Fitting an antibody to an oily, acidic patch of CheX

How does an antibody grip a surface that is both oily and negatively charged? Nonpolar side chains favor burial, but a carboxylate is costly to take out of water unless it finds a partner. That was the problem posed by this site on CheX, a chemotaxis protein from Eubacteriales.

The target sequence was: MANALTEQEFLSISDQALRKITHHMGLVRLFSQQSESSEDMCTVYTTFEGDYQGSLILCMDTEFLLHLAQQVLDANDVTPQDMEDTAKEFFNVLCGNVSAGLHQSAGLSTRFRIPQFRCGPVAPVPEPGRVLFYTSCRQEGLQLIHYPLPLLKAL

The starting antibody Fv was: VH: EVQLQQSGPGLVKPSQTLSLTCAISGDSVSNRYIRWNWIRQSPSRGLEWLGRTFYFSSWRNDYAVSVKSRITINPDTSKNQFSLQLNSVTPEDTAVYYCARAPGPSFEGGGKSGIDVWGQGTMVTVSS VL: QAVVTQPASVSGSPGQSITISCTGTSSDVGGGLIISWYQQHPGKAPKLIIYEDSKRPSGISYRFSGSKSGNTASLTISGLQAEDEANYYCSSRQFGISFGGGTKVTVL

In silico complex, binder last:
């Protein structure tokens, strides 16, 4: 059973890290608002372990991920492998910031599994986790999903 | 402190291959946040970017269109170096050649940066 | 590749301010060129003095400042000194690096 304060800190840290990273990459700004989901989505996810055990799932419009990869590689033509690699690195940095934030704010020592990636419609997570919805300045949708338990199966 | 040390011959005959090496100290050629460049400078063309190599999940090479058919840039992780090979040279390839370090985009912060470290330069003359 | 254009020369007296322009011939949709500036003394490699349009690397005098408006970037050298006499190059990043032709600064 996760501490409610720790979950609130987890969500706040995750939201701040996501906005910071996207701002650094010149994606201007993410807005807290629900957009219409594209059926063309990519998902990257992991489970945290140690003093806090929960899962973080990031779902992105494929167009958002395409633009992110183009910026990272300074190239117009990127491959699906480039997009997967970008998503995993982006998420790895996000999770590192979340882990560091949990330590700084609450003294919790955590680690996370190697990020996993899939494309396709957003998979339903068992039992409602907390979901944060975002839209980019290009109307590209993102969802950040917190599930308070370890993920036992691939999504 | 990062330093770049160039080596290679300064005289190359026409139609041969120009080959230079850049040794890196204070950083790694596989640093995923760095782009490793070759640039040349001549009176007639000024500063001219030739290409780069960098590691981001895999190795990537980007080359200037003007030399793309003749150029190869290779990293060597065991020696912490990267090289330039330019095939079929002509006297128009006579220039001072520089290797150069340029930070790229990073999810940890920092935007794209200019070239913050240059090698000492190698004058290469292409002549019979 | 993008083409950036600089004046061939600029001169000033010690203590004055001078400005070097760097103009792109086109810009992409949704962004401007990201401009860096380099100083090169004879016989030496170029040295980065401004990056990301207006940022100074550690160790670069505050007398050097960069700005950008539209398709034109500017390098300003205030309090001109004899050692500022050098060639100055702007560069843009767009699928590689494109350099301007350079500007010779003369201190009178």
């Amino acid at each position: 059973m996760a501490n409610a304060l720790t979950e609130q800190e987890f969500l706040s840290i995750s939201d701040q890290a996501l906005r910071k990273i996207t701002h650094h990459m010149g994606l201007v700004r993410l807005f807290s608002q629900q957009s219409e989901s594209s059926e063309d989505m990519c998902t990257v996810y992991t489970t945290f372990e140690g003093d806090y055990q929960g899962s973080l799932i990031l779902c992105m419009d494929t167009e958002f991920l395409l633009h992110l990869a183009q910026q990272v590689l300074d190239a117009n033509d990127v491959t699906p492998q480039d997009m997967e690699d970008t998503a995993k690195e982006f998420f790895n940095v996000l999770c590192g910031n979340v882990s560091a934030g949990l330590h700084q704010s609450a003294g919790l020592s955590t680690r996370f599994r190697i990020p996993q990636f899939r494309c396709g419609p957003v998979a339903p997570v068992p039992e409602p986790g907390r979901v944060l919805f975002y839209t980019s300045c290009r109307q590209e949708g993102l969802q950040l999903i917190h599930y308070p338990l370890p993920l036992l199966k691939a999504l | 402190e990062v330093q770049l040390q160039q080596s290679g011959p300064g005289l190359v005959k026409p139609s041969q291959t120009l080959s230079l090496t850049c040794a890196i100290s204070g950083d790694s050629v596989s640093n995923r946040y760095i782009r490793w460049n070759w640039i040349r400078q001549s009176p007639s063309r000024g500063l001219e970017w030739l290409g780069r190599t960098f590691y981001f999940s895999s190795w990537r090479n980007d080359y200037a269109v003007s030399v793309k058919s003749r150029i190869t840039i290779n990293p060597d992780t065991s020696k912490n170096q990267f090289s330039l090979q330019l095939n079929s040279v002509t006297p128009e390839d006579t220039a001072v050649y520089y290797c150069a370090r340029a930070p790229g985009p990073s999810f940890e912060g920092g935007g794209k940066s200019g070239i913050d470290v240059w090698g000492q330069g190698t004058m290469v003359t292409v002549s019979s | 590749q993008a083409v950036v254009t600089q004046p061939a020369s600029v001169s000033g007296s010690p203590g004055q301010s001078i400005t070097i322009s760097c103009t792109g011939t086109s810009s992409d949709v949704g962004g401007g060129l990201i401009i860096s500036w380099y100083q090169q003394h004879p016989g030496k490699a170029p040295k980065l003095i401004i990056y990301e349009d207006s940022k100074r690397p550690s160790g670069i005098s505050y007398r050097f400042s960069g700005s950008k408006s539209g398709n034109t970037a500017s390098l300003t050298i205030s309090g001109l000194q004899a050692e500022d006499e050098a060639n100055y190059y702007c560069s843009s990043r767009q699928f590689g690096i494109s350099f301007g032709g350079g500007t010779k600064v003369t201190v009178l």

Numbering runs sequentially along each chain. I will mark antibody residues as heavy or light; all others belong to the target. Nothing here was measured in a lab: the structures were predicted, and each effect was judged from the computed interface.

The target's helices offered nonpolar I21, M25, L68, V72, L73, F90 and V93 alongside acidic D82, D85 and E89, while a loop presented D74. At the start, heavy F56 and heavy F107 lay against the helices, and basic heavy-chain residues met several of the acids. Each mutant was made from the running best and compared with it.

We began with heavy Y33A, which was predicted to leave binding about the same. The CDR-H1 tyrosine had hydrogen-bonded to E89, and alanine made no lasting contact, so that bond appeared dispensable. The starting design remained the running best.

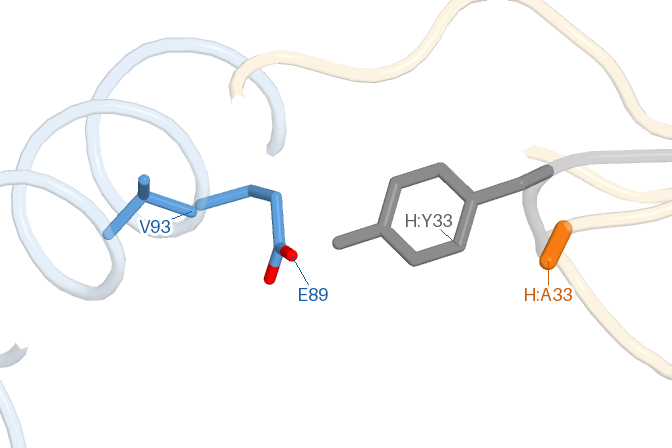
Heavy Y33A near target E89 and V93, with the old side chain in gray, the new one in orange and target residues in blue. Here and below, any dashes link polar atoms that lie close in one sampled model; the discussion ignores those that don't recur across predictions.

Heavy R60D with heavy K112L was predicted to weaken binding greatly and was discarded. Heavy R60 in CDR-H2 had formed a salt bridge with D82, and heavy K112 in CDR-H3 another with D74. The mutant could not be placed reliably on the target. Removing positive charges and adding an acid plausibly suited this surface poorly, though the blame could not be divided.

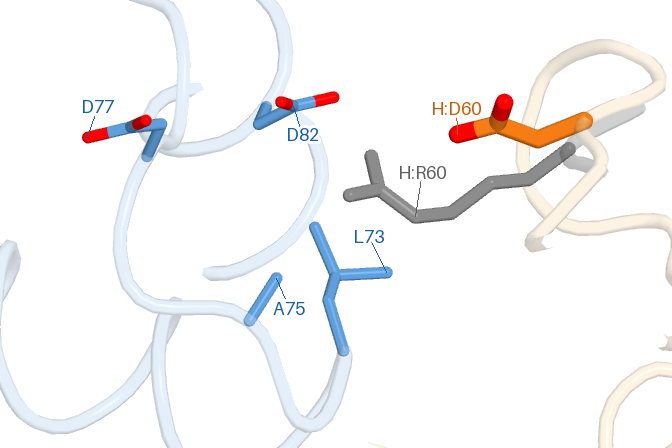
Heavy R60D, overlaid on the earlier pose, near target L73, D77 and D82.

For heavy R52L with heavy R60P, the prediction was much weaker binding, and neither was kept. These CDR-H2 arginines had paired with D74 and D82, respectively, and without them no dependable complex emerged. Neither replacement could balance a carboxylate, and proline may also have distorted the loop.

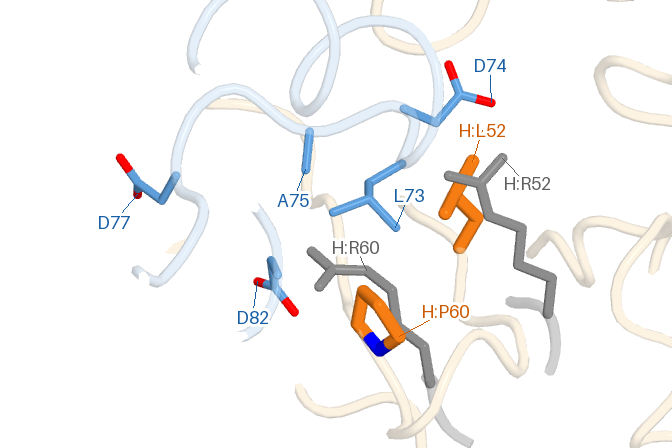
Heavy R52L and heavy R60P near target D74, D77 and D82.

Light R93D was predicted to make little difference to binding and was set aside. This CDR-L3 arginine had held no stable contact, whereas the aspartate sat near the like charge of D74. Perhaps water screened the repulsion.

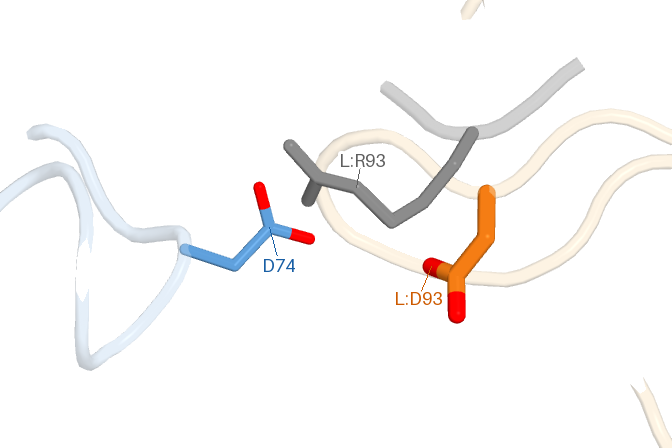
Light R93D near target D74.

Heavy G111P with heavy K112R was predicted to strengthen binding, and the pair entered the running best. Neither glycine nor proline at heavy 111 made a steady contact. Heavy 112 exchanged its salt bridge with D74 for a hydrogen bond to the M25 backbone. Meanwhile, heavy R60 gained a salt bridge with D85, and the backbone of heavy G109 bonded to H24. Proline may have stiffened CDR-H3 in a useful shape, but neither mutation was tested alone.

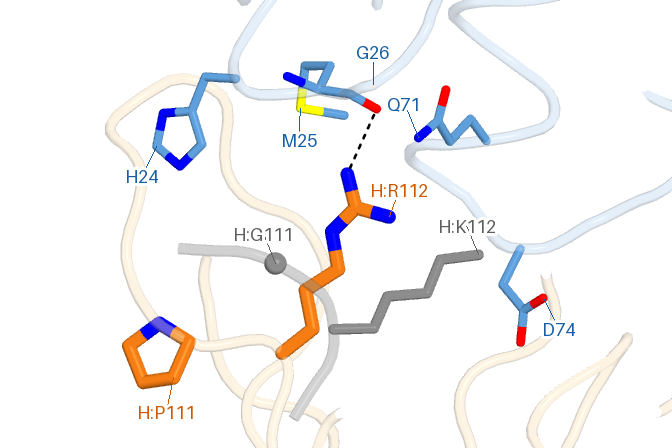
Heavy G111P and heavy K112R near target H24, M25 and D74.

Predicted binding held roughly level with heavy R52K and heavy F54G, which were not adopted. Lysine preserved the salt bridge to D74 and also bonded to its backbone, while glycine gave up the phenylalanine's packing on L73. Nearby, heavy R60 traded D85 for D77, and heavy S57 hydrogen-bonded to D85. These gains may have offset the losses, which included CDR-H3 contacts with V72 and M25.

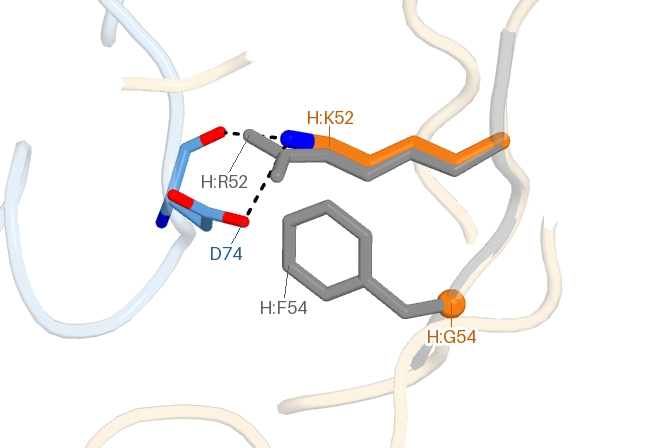
Heavy R52K and heavy F54G near target D74, with the old binder overlaid on the new pose.

Light F95N was predicted to leave binding essentially unchanged, so the running best stood. The CDR-L3 phenylalanine had rested against D74, A75 and N76, with a backbone hydrogen bond to D74. Asparagine only grazed N76. Apparently this polar loop did not require an aromatic partner.

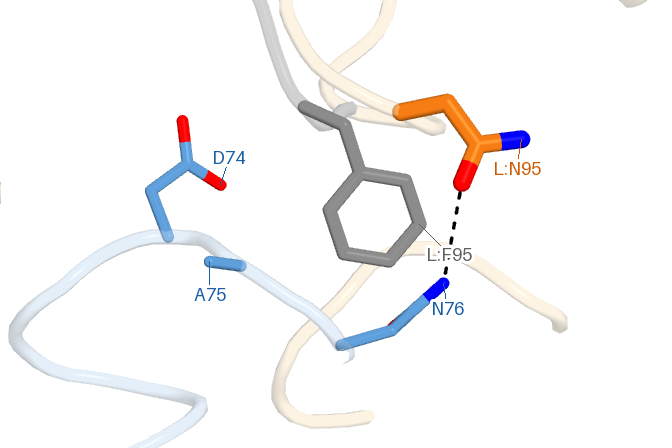
Light F95N near target D74, A75 and N76.

Heavy R32Y with heavy F56L was predicted to weaken binding sharply and was dropped. In CDR-H1, a salt bridge to E89 gave way to tyrosine packing on E89 and V93. In CDR-H2, leucine retained the phenylalanine's contacts with V72, L73 and E89 but missed T86. Heavy F107 also lost L68. Poorer filling of the nonpolar patch was one possible cause, although either mutation could have contributed.

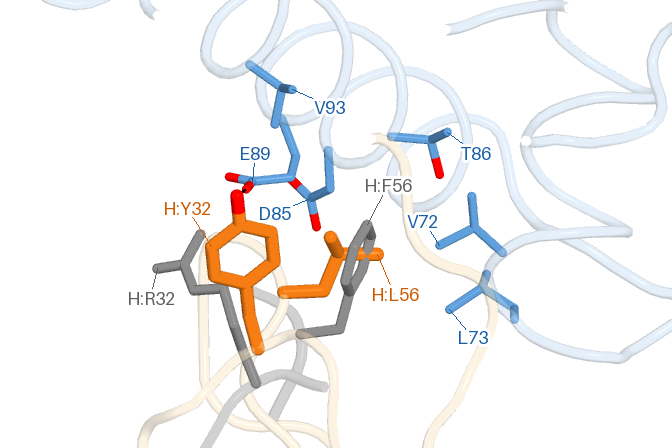
Heavy R32Y and heavy F56L near target V72, L73, T86, E89 and V93.

A large predicted loss of binding followed heavy R35D with heavy E108Y, and both were left behind. Heavy R35 in CDR-H1 had hydrogen-bonded to the V72 backbone, and heavy E108 in CDR-H3 had leaned on V93. No trustworthy pose showed their replacements. Aspartate cannot ordinarily donate a hydrogen bond to a backbone carbonyl, and the bulky tyrosine may have added its own difficulty.

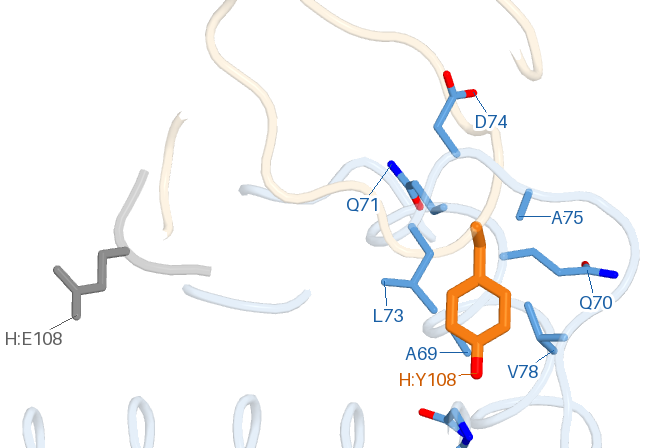
Heavy E108Y, overlaid on the earlier pose, with target residues including Q71, L73, D74 and D82.

Heavy S57I was predicted to have little effect on binding and was not retained. Both serine and isoleucine at this CDR-H2 position lay against D85. Heavy R60 lost its bridge to that acid, and heavy E108 came near the like charge of E89. Extra nonpolar bulk beside a carboxylate seemed to offer no advantage.

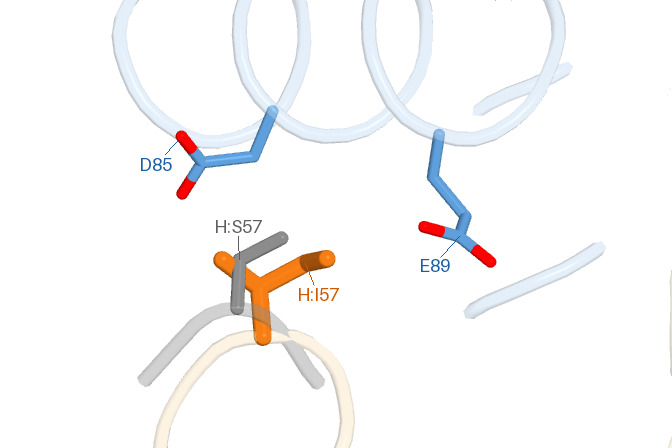
Heavy S57I near target D85 and E89.

Heavy F56Y was predicted to weaken binding, so phenylalanine stayed. Tyrosine still touched V72 and L73 but lost T86 and E89. Heavy S57 gained a hydrogen bond to D85, while heavy R60 lost its salt bridge there. Here we had a single mutation adding only a hydroxyl, which suggested that the ring's seat was sensitive to size or polarity.

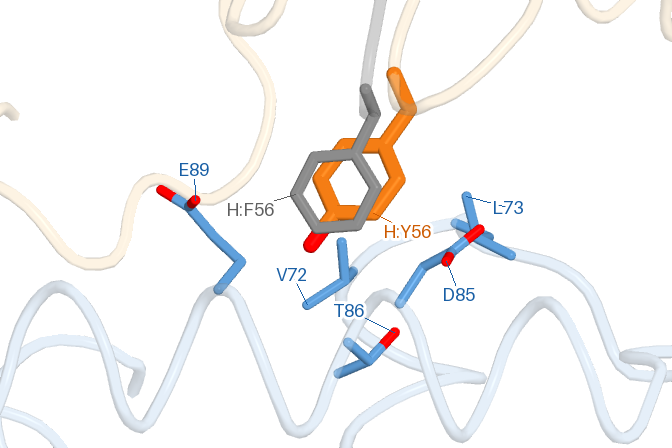
Heavy F56Y near target V72, L73, T86 and E89.

Heavy F56I with heavy S106D was predicted to weaken binding severely, and the running best was unchanged. The phenylalanine had spanned V72, L73, T86 and E89, while the CDR-H3 serine had merely brushed H24 and M25. The mutant's placement was too uncertain to read contacts from. Branched isoleucine may have fitted poorly where a flat ring had been, and the added acid may also have hurt.

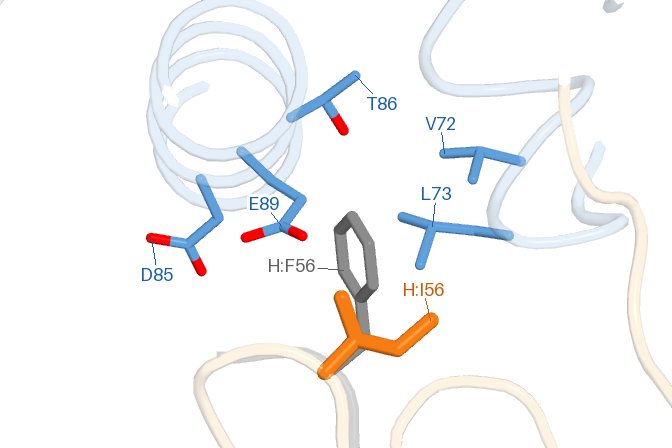
Heavy F56I, overlaid on the earlier pose, near target V72, L73, T86 and E89.

With heavy F56H and heavy P105H, binding was predicted to weaken, and neither went forward. Histidine at heavy 56 kept only L73. In CDR-H3, where proline had touched V72, histidine packed on V72 and M25 and bonded to the M25 backbone. The pose shifted, moving the hydrogen bond of heavy R35 from V72 to L73. A smaller, more polar ring at heavy 56 may have seated poorly, though both mutations could have driven the movement.

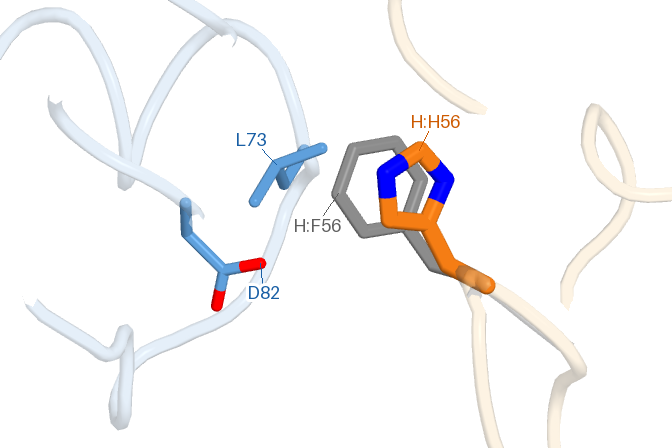
Heavy F56H near target L73 and D82, with the old binder overlaid on the new pose.

Heavy S106Y with light Q94R was predicted to weaken binding and was passed over. Tyrosine packed on M25 and E89, where serine had only skimmed H24 and M25. Light 94 in CDR-L3 barely reached D74 before or after, although neighboring light R93 gained hydrogen bonds to Q71. But heavy F107 lost I21, M25 and L68. I would infer that the new contacts came at the expense of that ring's more valuable burial.

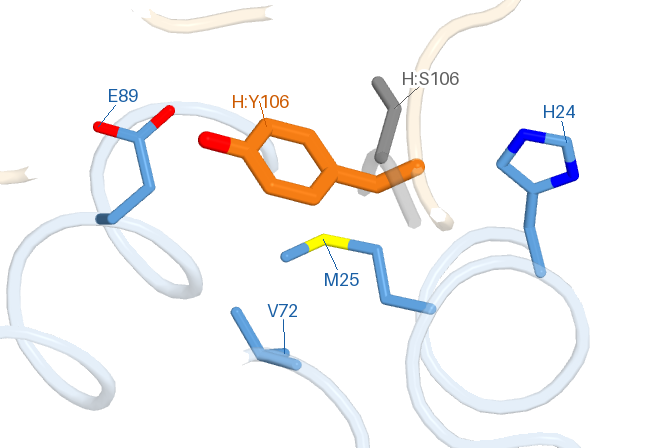
Heavy S106Y near target H24, M25, V72 and E89.

Heavy R32H was predicted to strengthen binding and joined the running best. Arginine had formed a salt bridge with E89, whereas histidine hardly touched it, and heavy R112 also lost its bond to M25. The contacts did not explain the gain, but this single mutation indicated that the bridge was unnecessary.

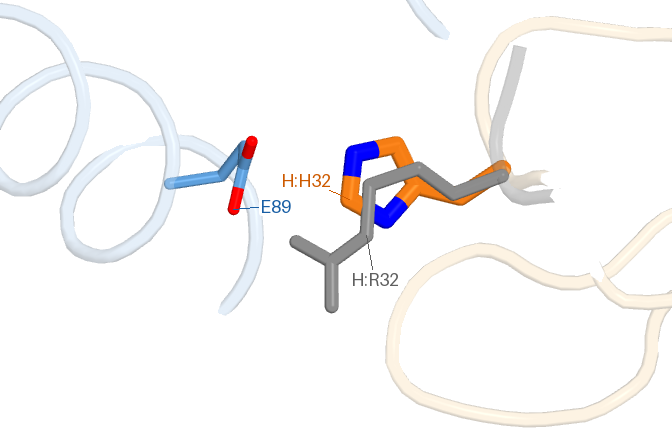
Heavy R32H near target E89.

Heavy S58R with light G31R was predicted to strengthen binding, and both were carried forward. The CDR-H2 serine had made no lasting contact, but arginine reached D82 and D85 and formed salt bridges with them. Light 31 in CDR-L1 had no steady partner in either form. The bridges were the likelier explanation, though the light-chain charge might have helped from a distance.

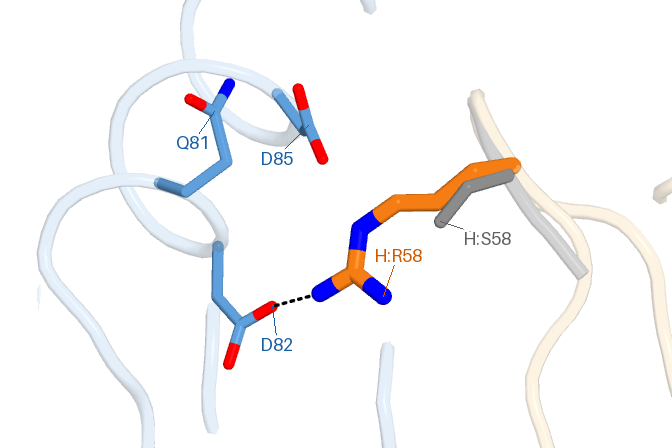
Heavy S58R near target Q81, D82 and D85.

Heavy R58A with light F95Y was predicted to weaken binding, and neither was kept. Alanine abandoned the bridges to D82 and D85. Tyrosine retained the backbone bond to D74 and the packing on A75 and N76, lost the packing on D74, and added a hydrogen bond to N76. Since light 95 had tolerated asparagine, the missing arginine seemed the more probable cause.

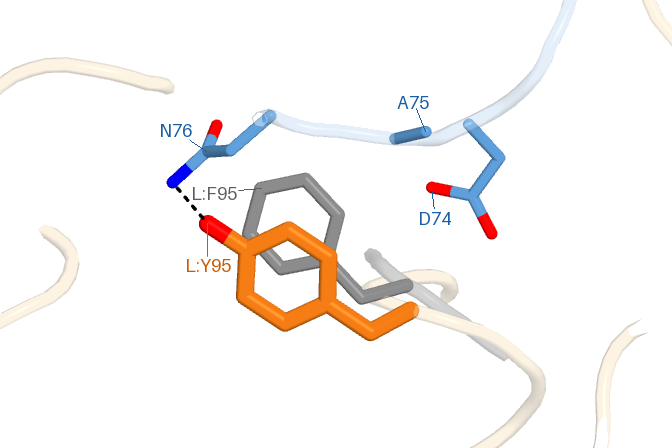
Light F95Y near target D74, A75 and N76.

The overall best therefore carried heavy R32H, heavy S58R, heavy G111P, heavy K112R and light G31R. Its interface was modelled with confidence, and it was predicted to bind far more strongly than the start.

Its sequence was: VH: EVQLQQSGPGLVKPSQTLSLTCAISGDSVSNHYIRWNWIRQSPSRGLEWLGRTFYFSRWRNDYAVSVKSRITINPDTSKNQFSLQLNSVTPEDTAVYYCARAPGPSFEGGPRSGIDVWGQGTMVTVSS VL: QAVVTQPASVSGSPGQSITISCTGTSSDVGRGLIISWYQQHPGKAPKLIIYEDSKRPSGISYRFSGSKSGNTASLTISGLQAEDEANYYCSSRQFGISFGGGTKVTVL

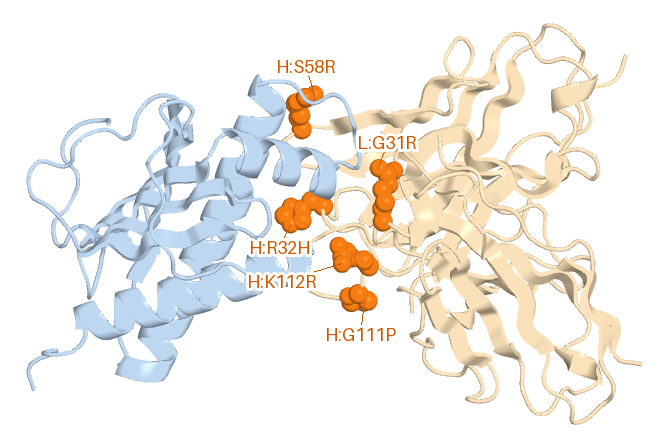
The whole final complex, with the target in pale blue, the binder in pale orange and side chains that differ from the start as orange spheres.

So what did this target want? The predictions favored phenylalanine at heavy 56, across V72, L73 and T86, where even tyrosine weakened modelled binding. They also favored leaving heavy F107 settled among I21, M25, L68, F90 and V93, although it was never mutated itself. Around those rings, they favored arginines at heavy 58 and 60 facing D82 and D85, a positive side chain at heavy 52 facing D74, and a donor at heavy 35 for the V72 backbone, though this evidence came from paired mutations. Histidine was preferred to arginine at heavy 32, and proline with arginine suited heavy 111 and 112. Heavy 33, heavy 57, light 93 and light 95 were more forgiving.

The changes to avoid, by these predictions, were replacing heavy F56, crowding heavy F107, and swapping the positive side chains that faced the target's aspartates for neutral or acidic ones.